Mutating a minibinder against heat shock protein Hsp15

The target is heat shock protein Hsp15 from Parvularculaceae.

Target sequence: MTHLPLAARVAPAPPPATQRIDKWLWCARIFRTRTLATKIVAEGSMRLTRGGDTMRVDKPSCLVRPGDRIAFLVGGRLRVLEVRACGLRRGPAREAALLYVDRSPQPASPLNSGKEAPCSRS

Starting binder sequence: QKYKDFKSYEEMYNYMKEQYEKSSGKRKRKYYYIIRVLEKMKKYGFFDENFSAKEYAYMFAEIMNQ

The predicted pose of the binder on its target:
């Protein structure tokens, strides 16, 4: 009885290299439910950028991976998210925030709210 | 609202830039934000051959009404 059946316990699997975009959006807490994430993707307003190439996304089963950028319009706002990792689970907010970098344009920049610089890029 | 009549990214961008330059206060900040949104939308492929300003008119109206 000195040997616990540790061999019967499987080590946690590593995070997947790719993940369905609807599950990823839910794990990242971008949408409250998996069903809502699936519906929003199916509306066909999302864009996926990978390696400089951009495609329209309308299939909730479309796979994302680290380095992808997902752009979409929701609630009168443009969201741009760079995938950093696939999610093992829908964890707490601070864990979910580690799955992406938010590159969305912001209505008021926290760092230059007192200065209205012209947007003279072309 | 004129937002649904634009035929290209360039026409829309130039319009918003003109409105930014002519405006002040809260309206100027809203046009600035729209310009940044337009730049990101172009970068991420929202202005393809099937572009219709109608699809985005609601978003611009919502921004201006916030």
């Amino acid at each position: 009885m000195t040997h616990l059946p540790l061999a019967a316990r499987v080590a946690p699997a590593p995070p997947p290299a790719t993940q369905r975009i609807d599950k990823w959006l839910w794990c990242a807490r971008i949408f409250r439910t998996r069903t809502l994430a699936t519906k929003i993707v199916a509306e066909g307003s999302m864009r996926l950028t990978r390696g400089g190439d951009t495609m329209r996304v309308d299939k909730p089963s479309c796979l994302v991976r680290p380095g992808d950028r997902i752009a979409f319009l929701v609630g009168g706002r443009l969201r741009v998210l760079e995938v950093r990792a696939c999610g093992l689970r829908r964890g707490p907010a601070r864990e979910a925030a580690l799955l992406y970098v938010d590159r969305s344009p912001q209505p008021a920049s926290p760092l230059n709210s007192g200065k209205e610089a012209p947007c003279s890029r072309s | 609202q004129k937002y649904k009549d634009f035929k290209s990214y360039e026409e829309m961008y130039n319009y918003m830039k003109e409105q930014y330059e002519k405006s002040s206060g809260k309206r100027k900040r809203k046009y600035y934000y729209i310009i940044r949104v337009l730049e990101k939308m172009k970068k991420y492929g929202f202005f393809d051959e099937n572009f219709s300003a109608k699809e985005y008119a609601y978003m611009f109206a919502e921004i201006m009404n916030q």

Every structure here is computed, and every verdict rests on a prediction for the interface rather than on a measured affinity.

Round 1. Problem: Should we expect F46L to leave binding intact, or change it? Solution: Change it, for the worse, according to the prediction. Binder Phe46, in the loop after helix 2, rests against target Arg47, Ala71, Leu73 and Leu78. Leucine reaches only the first two, and binder Lys40 also loses target Leu78. The smaller side chain probably covers this largely hydrophobic strand surface less well. The starting design remains the current lead, against which the next mutations are made and judged.

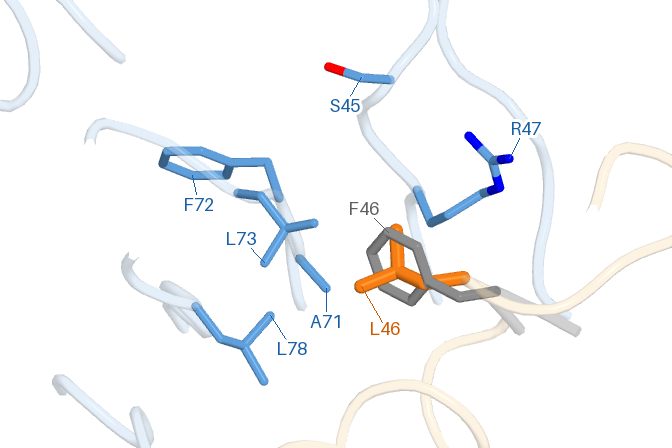
F46L near target Arg47, Ala71, Leu73 and Leu78, with the old side chain gray, the new one orange and target residues blue. Each close-up shows one of several predicted models, with close polar atoms joined by dashes; only those that persist from model to model count as bonds in the text.

Round 2. Problem: Would you expect K40R, Y44F and F46W together to loosen the binder's hold? Solution: Yes, the predicted hold is far looser. In binder helix 2, Arg40 gains a hydrogen bond to the backbone of target Arg103 but gives up target Leu78. Binder Phe44 keeps target Arg69 and Val80, without the tyrosine's hydrogen bond to Arg69 or its packing on Thr49 and Ala71. Binder Trp46, despite its size, misses both target leucines. The thinner packing may explain the fall, but no single mutation can be blamed. None is kept.

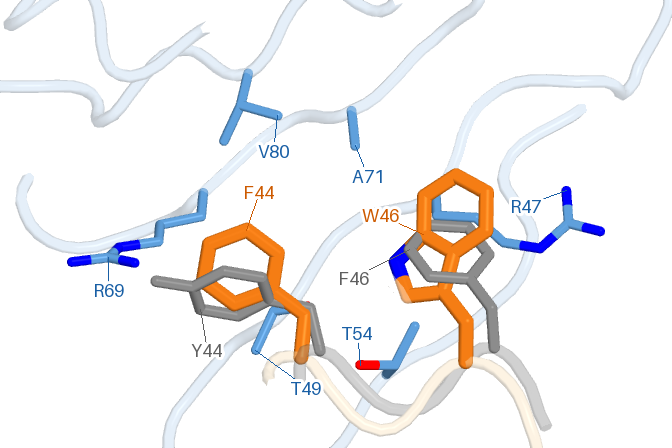
F46W and Y44F near target Arg47, Arg69, Ala71 and Val80, with the old binder laid onto the new pose.

Round 3. Problem: Are R36N, E39N and Q66N worth making? Solution: Not for binding, as no real change is expected. In binder helix 2, position 36 only grazes target Pro105 and position 39 has no stable contact, before or after. At the binder's C-terminus, Asn66 lacks the glutamine's hydrogen bond to target Arg77, while binder Lys40 gains one to the backbone of target Arg103. These peripheral changes seem to matter little overall, and the current lead stands.

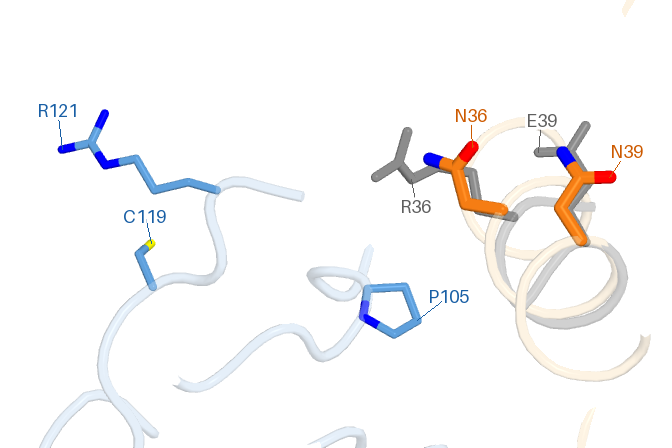
R36N and E39N with target Pro105, Cys119 and Arg121.

Round 4. Problem: State whether the combination R36M, Y44R and I63F is predicted to be favourable or unfavourable for binding. Solution: Strongly unfavourable, and the variant cannot be placed on the target with confidence. Binder Arg36 and, in helix 3, Ile63 hardly contact the target in the current lead, whereas binder Tyr44 lies across target Thr49, Arg69, Ala71 and Val80. Replacing that ring with a positive charge beside target Arg69 is a plausible cause, though it is not tested alone. All three are discarded.

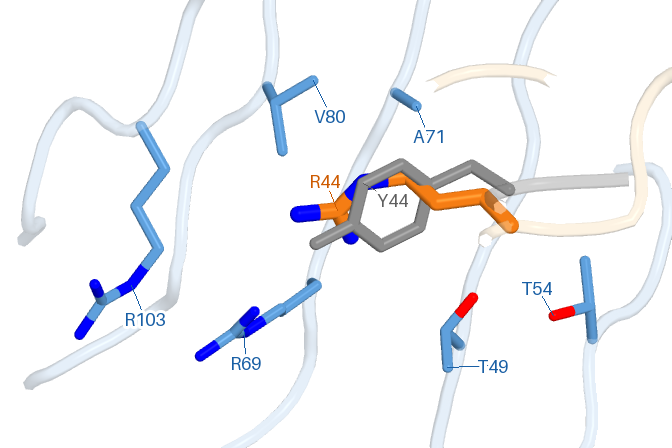
Y44R near target Thr49, Arg69, Ala71 and Val80, with the variant laid onto the earlier design's pose.

Round 5. Problem: How would you describe the predicted impact of Q66N alone? Solution: Negligible, most likely. Shortening the binder's last side chain by one carbon again removes the hydrogen bond to target Arg77. A bond at a chain end, where water can readily substitute, probably contributes little. The current lead keeps Gln66.

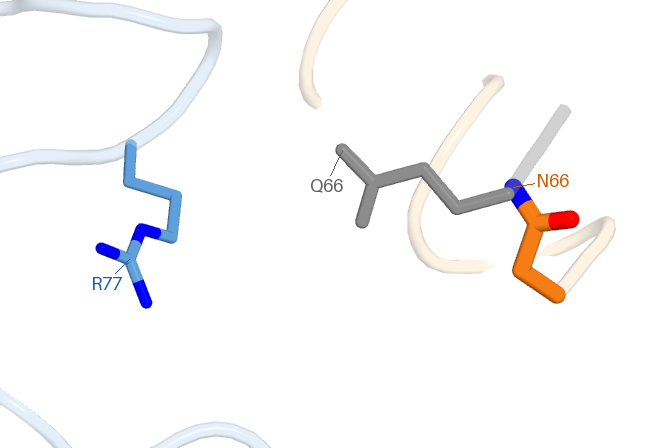
Q66N with target Arg77.

Round 6. Problem: Do Y44F, N50E and E62K make the binder stick better in the model? Solution: Yes, predicted binding improves. Binder Phe44 gives up the hydrogen bond to target Arg69 but keeps all the tyrosine's packing and adds target Arg47. In binder helix 3, Lys62 donates a hydrogen bond to the backbone of target Gly75, where glutamate made no contact. Binder loop position 50 stays unengaged. Elsewhere, binder Glu49 forms a salt bridge with target Arg56, binder Met41 takes over target Leu73 from Phe46, and binder Lys43 no longer sits close to the like charge of target Arg69, although binder Gly45 loses its backbone hydrogen bond to target Arg47. The credit cannot be divided, especially as Y44F also appears in round 2. All three mutations pass into the new current lead.

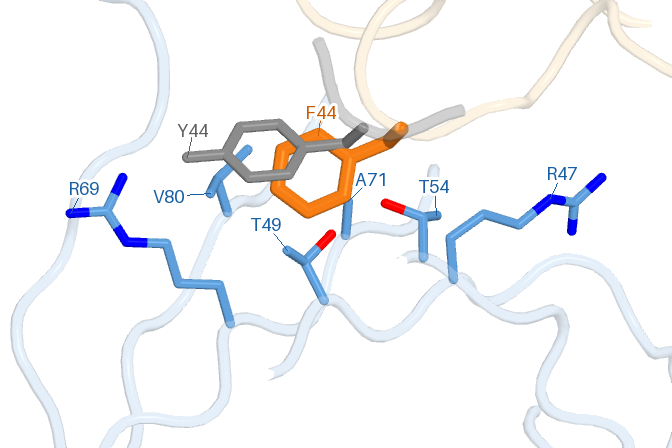
Y44F among target Arg47, Thr49, Arg69, Ala71 and Val80.

Round 7. Problem: Should we expect F44S to preserve binding, or alter it? Solution: Alter it, with a large predicted loss. Binder Phe44 spans target Arg47, Thr49, Arg69, Ala71 and Val80, while serine holds none of them steadily. The binder shifts, its Lys40 leaving target Leu78 and its Met59 picking up target Leu73. The ring appears to be an anchor that a small polar group cannot replace, so Phe44 stays.

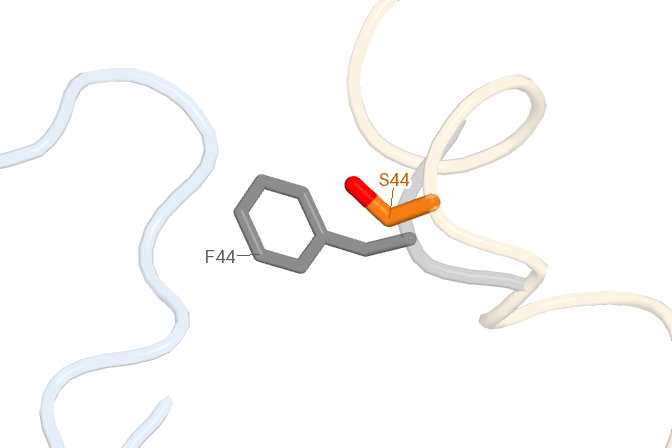
F44S, with the old binder laid onto the new pose.

Round 8. Problem: Would you expect F44T to weaken the binder's grip? Solution: Yes, the computed grip is much weaker. Threonine has one more methyl group than serine, yet it only brushes target Arg69, and the binder adopts a different pose. This patch probably needs the reach and broad face of a ring, which can lie along the aliphatic parts of arginine side chains. The current lead is unchanged.

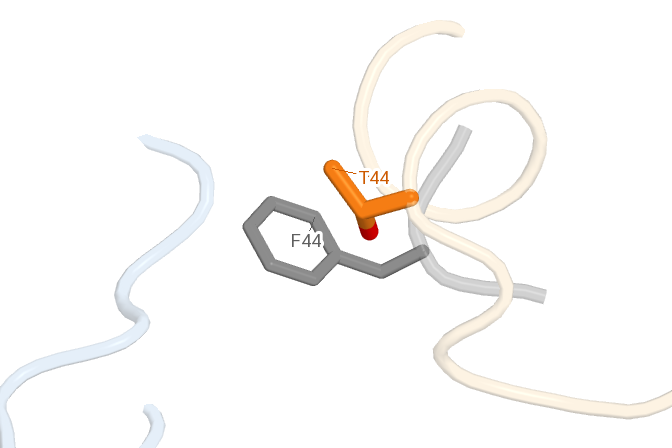
F44T, with the old binder superposed on the new pose.

Round 9. Problem: Is it worth combining Y33V, R36K and G45V? Solution: Probably not, since binding is predicted to fall sharply and no reliable pose emerges. In the current lead, binder Tyr33 in helix 2 covers target loop residues Pro105, Gln106 and Pro107, and binder Arg36 hydrogen-bonds to the backbone of target Gln106. Shorter side chains could loosen both contacts, and a branched valine could strain the binder loop at Gly45. These explanations cannot be separated, and the set is dropped.

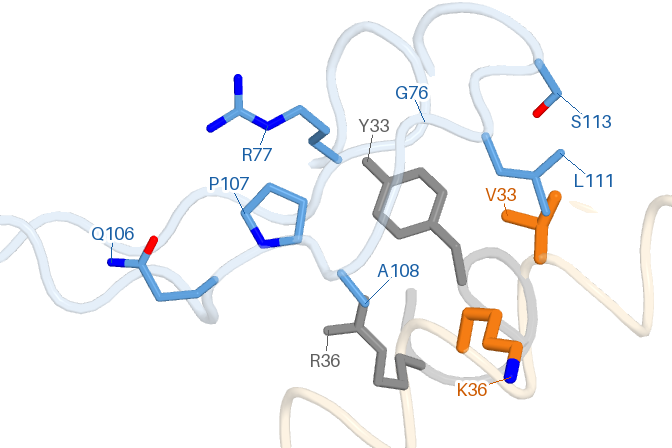
Y33V and R36K with target Gln106, Pro107 and Ala108.

Round 10. Problem: State whether R36K, K43L and F46P together should be favourable or unfavourable. Solution: Unfavourable for predicted binding, by a wide margin. Binder Lys36 loses the hydrogen bond to target Gln106, and Leu43, in helix 2, makes only glancing contact, much as lysine does. Binder Pro46 abandons target Arg47, Ala71 and Leu78. The pose moves, bringing binder Tyr33 against target Arg77 but breaking the salt bridge from binder Glu49. Round 1 makes the missing ring at 46 a likely contributor, without proving it. Nothing is carried forward.

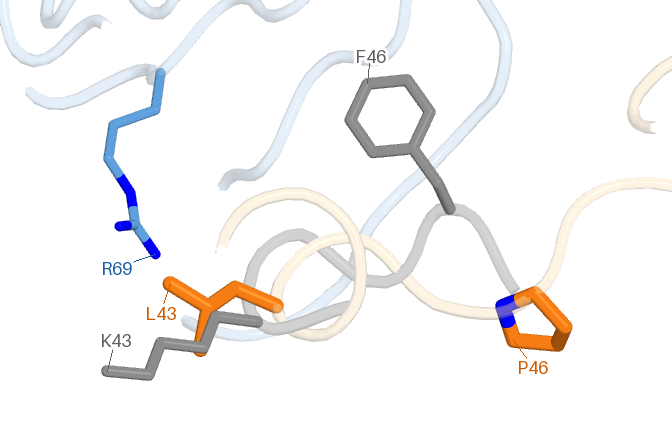
F46P and K43L with target Arg69, the old binder laid onto the new pose.

Round 11. Problem: How would you describe the expected effect of Y33F on binding? Solution: Positive, most likely. Binder Phe33 lies on target Pro105, Gln106 and Pro107 just as tyrosine does, while binder Lys40 gains packing on target Val80 and binder Tyr58 on target Gly75. Aromatic rings suit proline surfaces, and the hydroxyl has no evident partner on the target, so removing it may let the binder settle closer. This variant becomes the current lead.

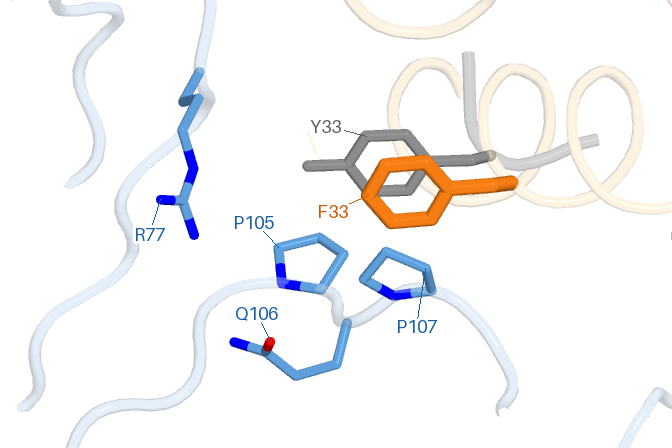
Y33F beside target Pro105, Gln106 and Pro107.

Round 12. Problem: Do F33Y, F44Y and K62E help the modelled binder stick? Solution: No, they make predicted binding worse. Binder Tyr44 regains its hydrogen bond to target Arg69 but loses target Arg47, and binder Glu62 cannot donate a hydrogen bond to target Gly75. Binder Tyr33 keeps its partners, but the packing gained in round 11 disappears, and binder Lys43 again approaches target Arg69. This variant is the starting design plus N50E, suggesting that Glu50 alone does not account for the progress. The reversions are rejected.

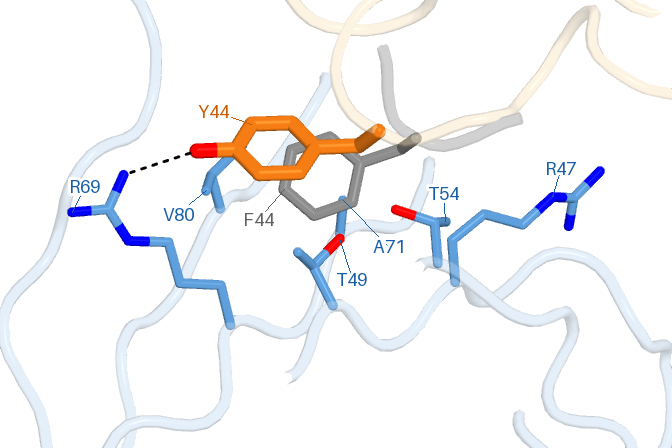
F44Y among target Arg47, Thr49, Arg69, Ala71 and Val80.

Round 13. Problem: Should we expect R29E to change binding? Solution: No, the prediction leaves it intact. Binder Arg29, in helix 2, rests on target Ser113, whereas glutamate just skims target Ala108 and Pro110. Binder Glu49 also gains a salt bridge to target Arg47, to no evident benefit. Tolerance of a charge reversal suggests that position 29 is peripheral. The current lead retains arginine.

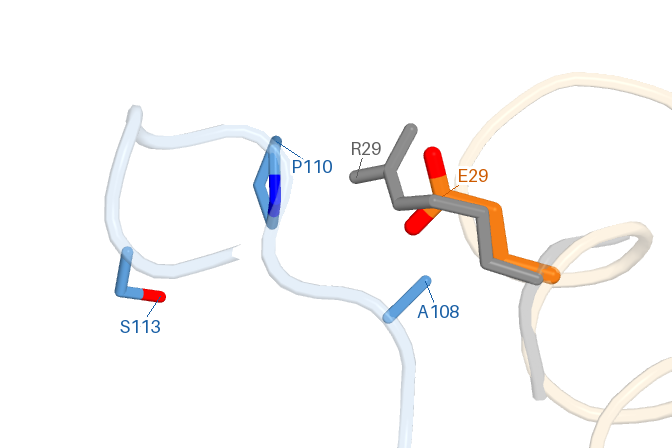
R29E with target Ala108, Pro110 and Ser113.

Round 14. Problem: Would you expect G45E to loosen the hold on the target? Solution: No, the predicted hold is about the same. Binder Gly45 hardly meets target Arg47 and Thr54, while glutamate packs against Thr54. The binder loop apparently has room for this side chain but gains little from it, and the mutation is not adopted.

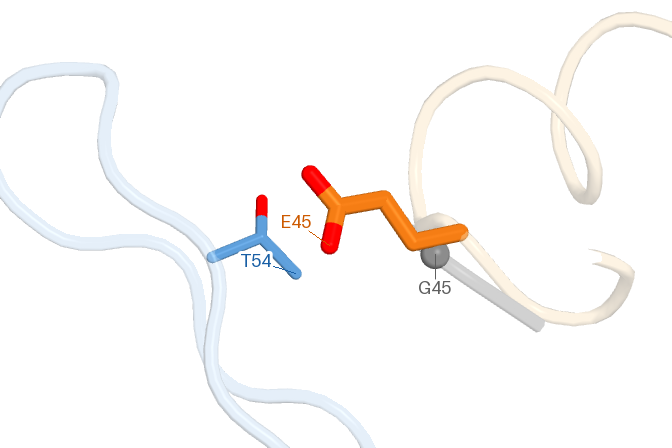
G45E beside target Thr54.

Round 15. Problem: Are Y20F, F33I and G45S worth making? Solution: Probably not, as binding is predicted to fall. In binder helix 1, Phe20 loses the tyrosine's contact with target Pro118, and binder Ser45 is as marginal as glycine. Binder Ile33 keeps target Gln106 but neither flanking proline, and binder Arg36 loses its hydrogen bond to Gln106. The reduced coverage at 33 is a reasonable suspect, though not isolated. The current lead stands.

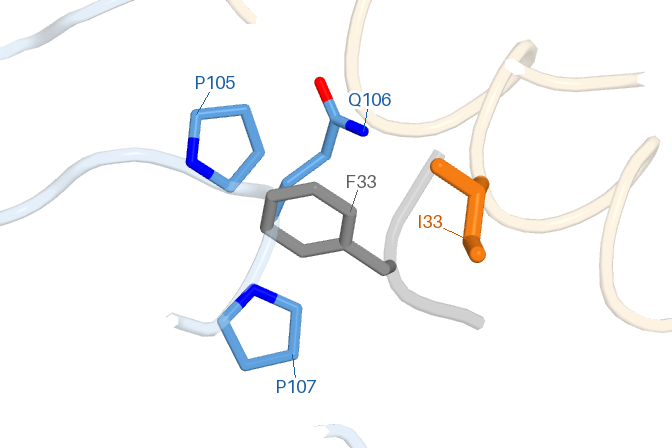
F33I beside target Pro105, Gln106 and Pro107.

Round 16. Problem: State whether Y20F alone is predicted to be favourable or unfavourable. Solution: Neither; it looks neutral. Binder position 20 again lets go of target Pro118, so that contact seems dispensable. This points to F33I, G45S or the combination as the cause of the drop in round 15. Tyr20 is retained.

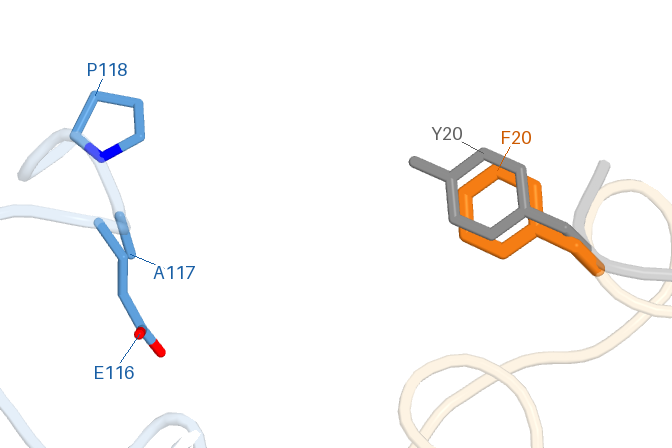
Y20F with target Glu116, Ala117 and Pro118.

Round 17. Problem: How would you describe the likely impact of Y13E, Y32F and M41R? Solution: Strongly negative for predicted binding, with no trustworthy pose. In the current lead, binder Tyr13 in helix 1 only grazes target Cys119. In helix 2, binder Tyr32 lies along target Glu116, Ala117 and Pro118, and binder Met41 packs on target Leu73 and Leu78. Arginine would bring a charge against those leucines, and glutamate at 13 might disturb the binder's own fold, but both ideas are conjecture. The set is discarded.

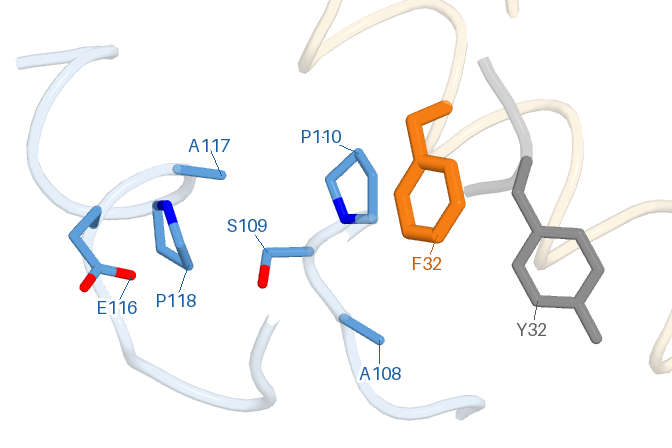
Y32F near target Glu116, Ala117 and Pro118.

Round 18. Problem: Does E49I make the binder stick better in the model? Solution: No, predicted binding worsens. Glu49, in the binder's loop, forms a salt bridge with target Arg56, which isoleucine can only brush. Binder Phe44 also loses target Arg47, and binder Tyr58 loses target Gly75. An acid probably suits this arginine-rich edge and helps seat its neighbours, so Glu49 stays.

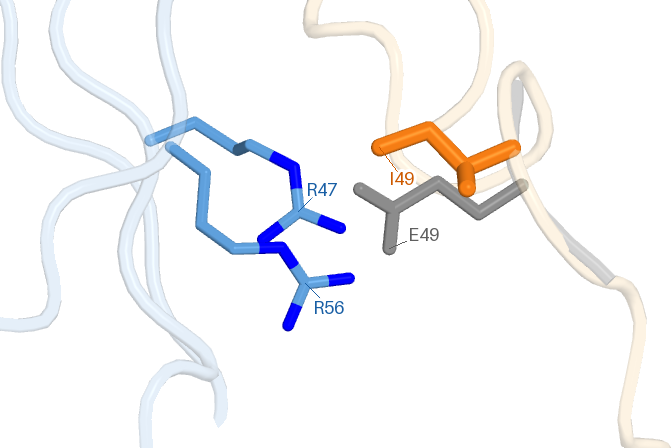
E49I with target Arg47 and Arg56.

Round 19. Problem: Should we expect Y32K to leave binding intact, or change it? Solution: Leave it intact, by the prediction. Binder Tyr32 packs along target Glu116, Ala117 and Pro118 and hydrogen-bonds to the Glu116 backbone, while lysine makes no lasting contact. Losing all this at no apparent cost suggests that the target's tail offers little grip, and makes Y32F a less likely cause of the loss in round 17. The mutation is not carried forward.

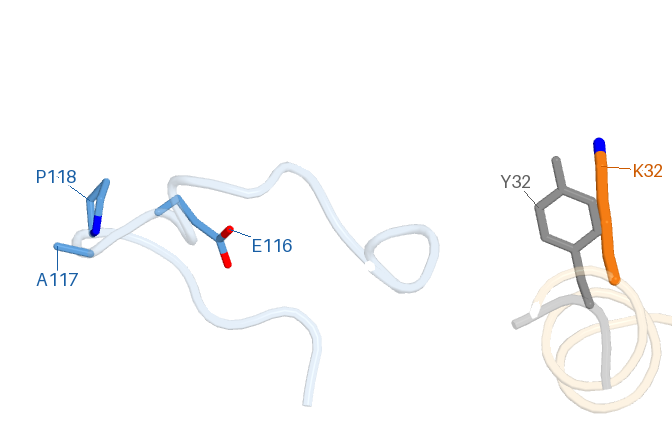
Y32K with target Glu116, Ala117 and Pro118.

The best design overall is the one from round 11, carrying Y33F, Y44F, N50E and E62K. It is predicted to bind far better than the starting design, and its interface is modelled with confidence.

Final binder sequence: QKYKDFKSYEEMYNYMKEQYEKSSGKRKRKYYFIIRVLEKMKKFGFFDEEFSAKEYAYMFAKIMNQ

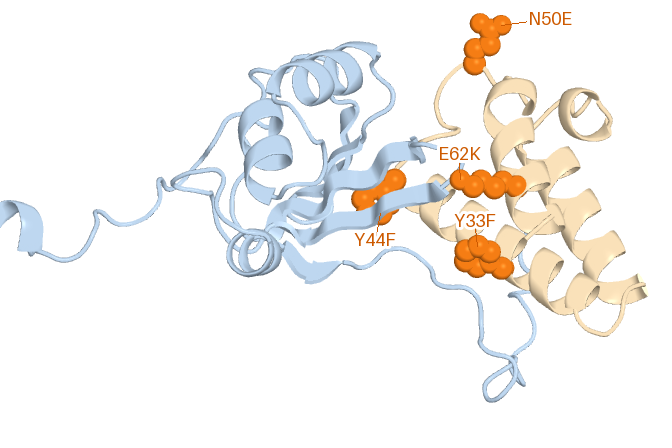
The whole final complex, with the target pale blue, the binder pale orange and the side chains that differ from the start as orange spheres.

The predictions favour three aromatic anchors on the binder: Phe44 across target Arg47, Thr49, Arg69, Ala71 and Val80; Phe46 against target Arg47, Ala71 and Leu78; and Phe33 on target Pro105 to Pro107. Phenylalanine does better than tyrosine at 33, while its advantage at 44 is seen only alongside other mutations. Between the anchors, binder Val37, Met41 and the aliphatic stem of Lys40 cover target Leu78 and its surroundings. At the edges, the predictions favour an acid at binder position 49 facing target Arg56 and, less certainly, a lysine at 62 reaching the target Gly75 backbone.

They argue against small polar residues at binder position 44, leucine at 46 and isoleucine at 49. Evidence from combined mutations also cautions against branched aliphatic residues at 33, tryptophan or proline at 46, and arginine at 41 or 44. The single mutations tried at binder positions 20, 29, 32, 45 and 66 barely move predicted binding, so a visible contact there, particularly with the target's tail, deserves less weight than good packing on its strands and the Pro105 to Pro107 stretch.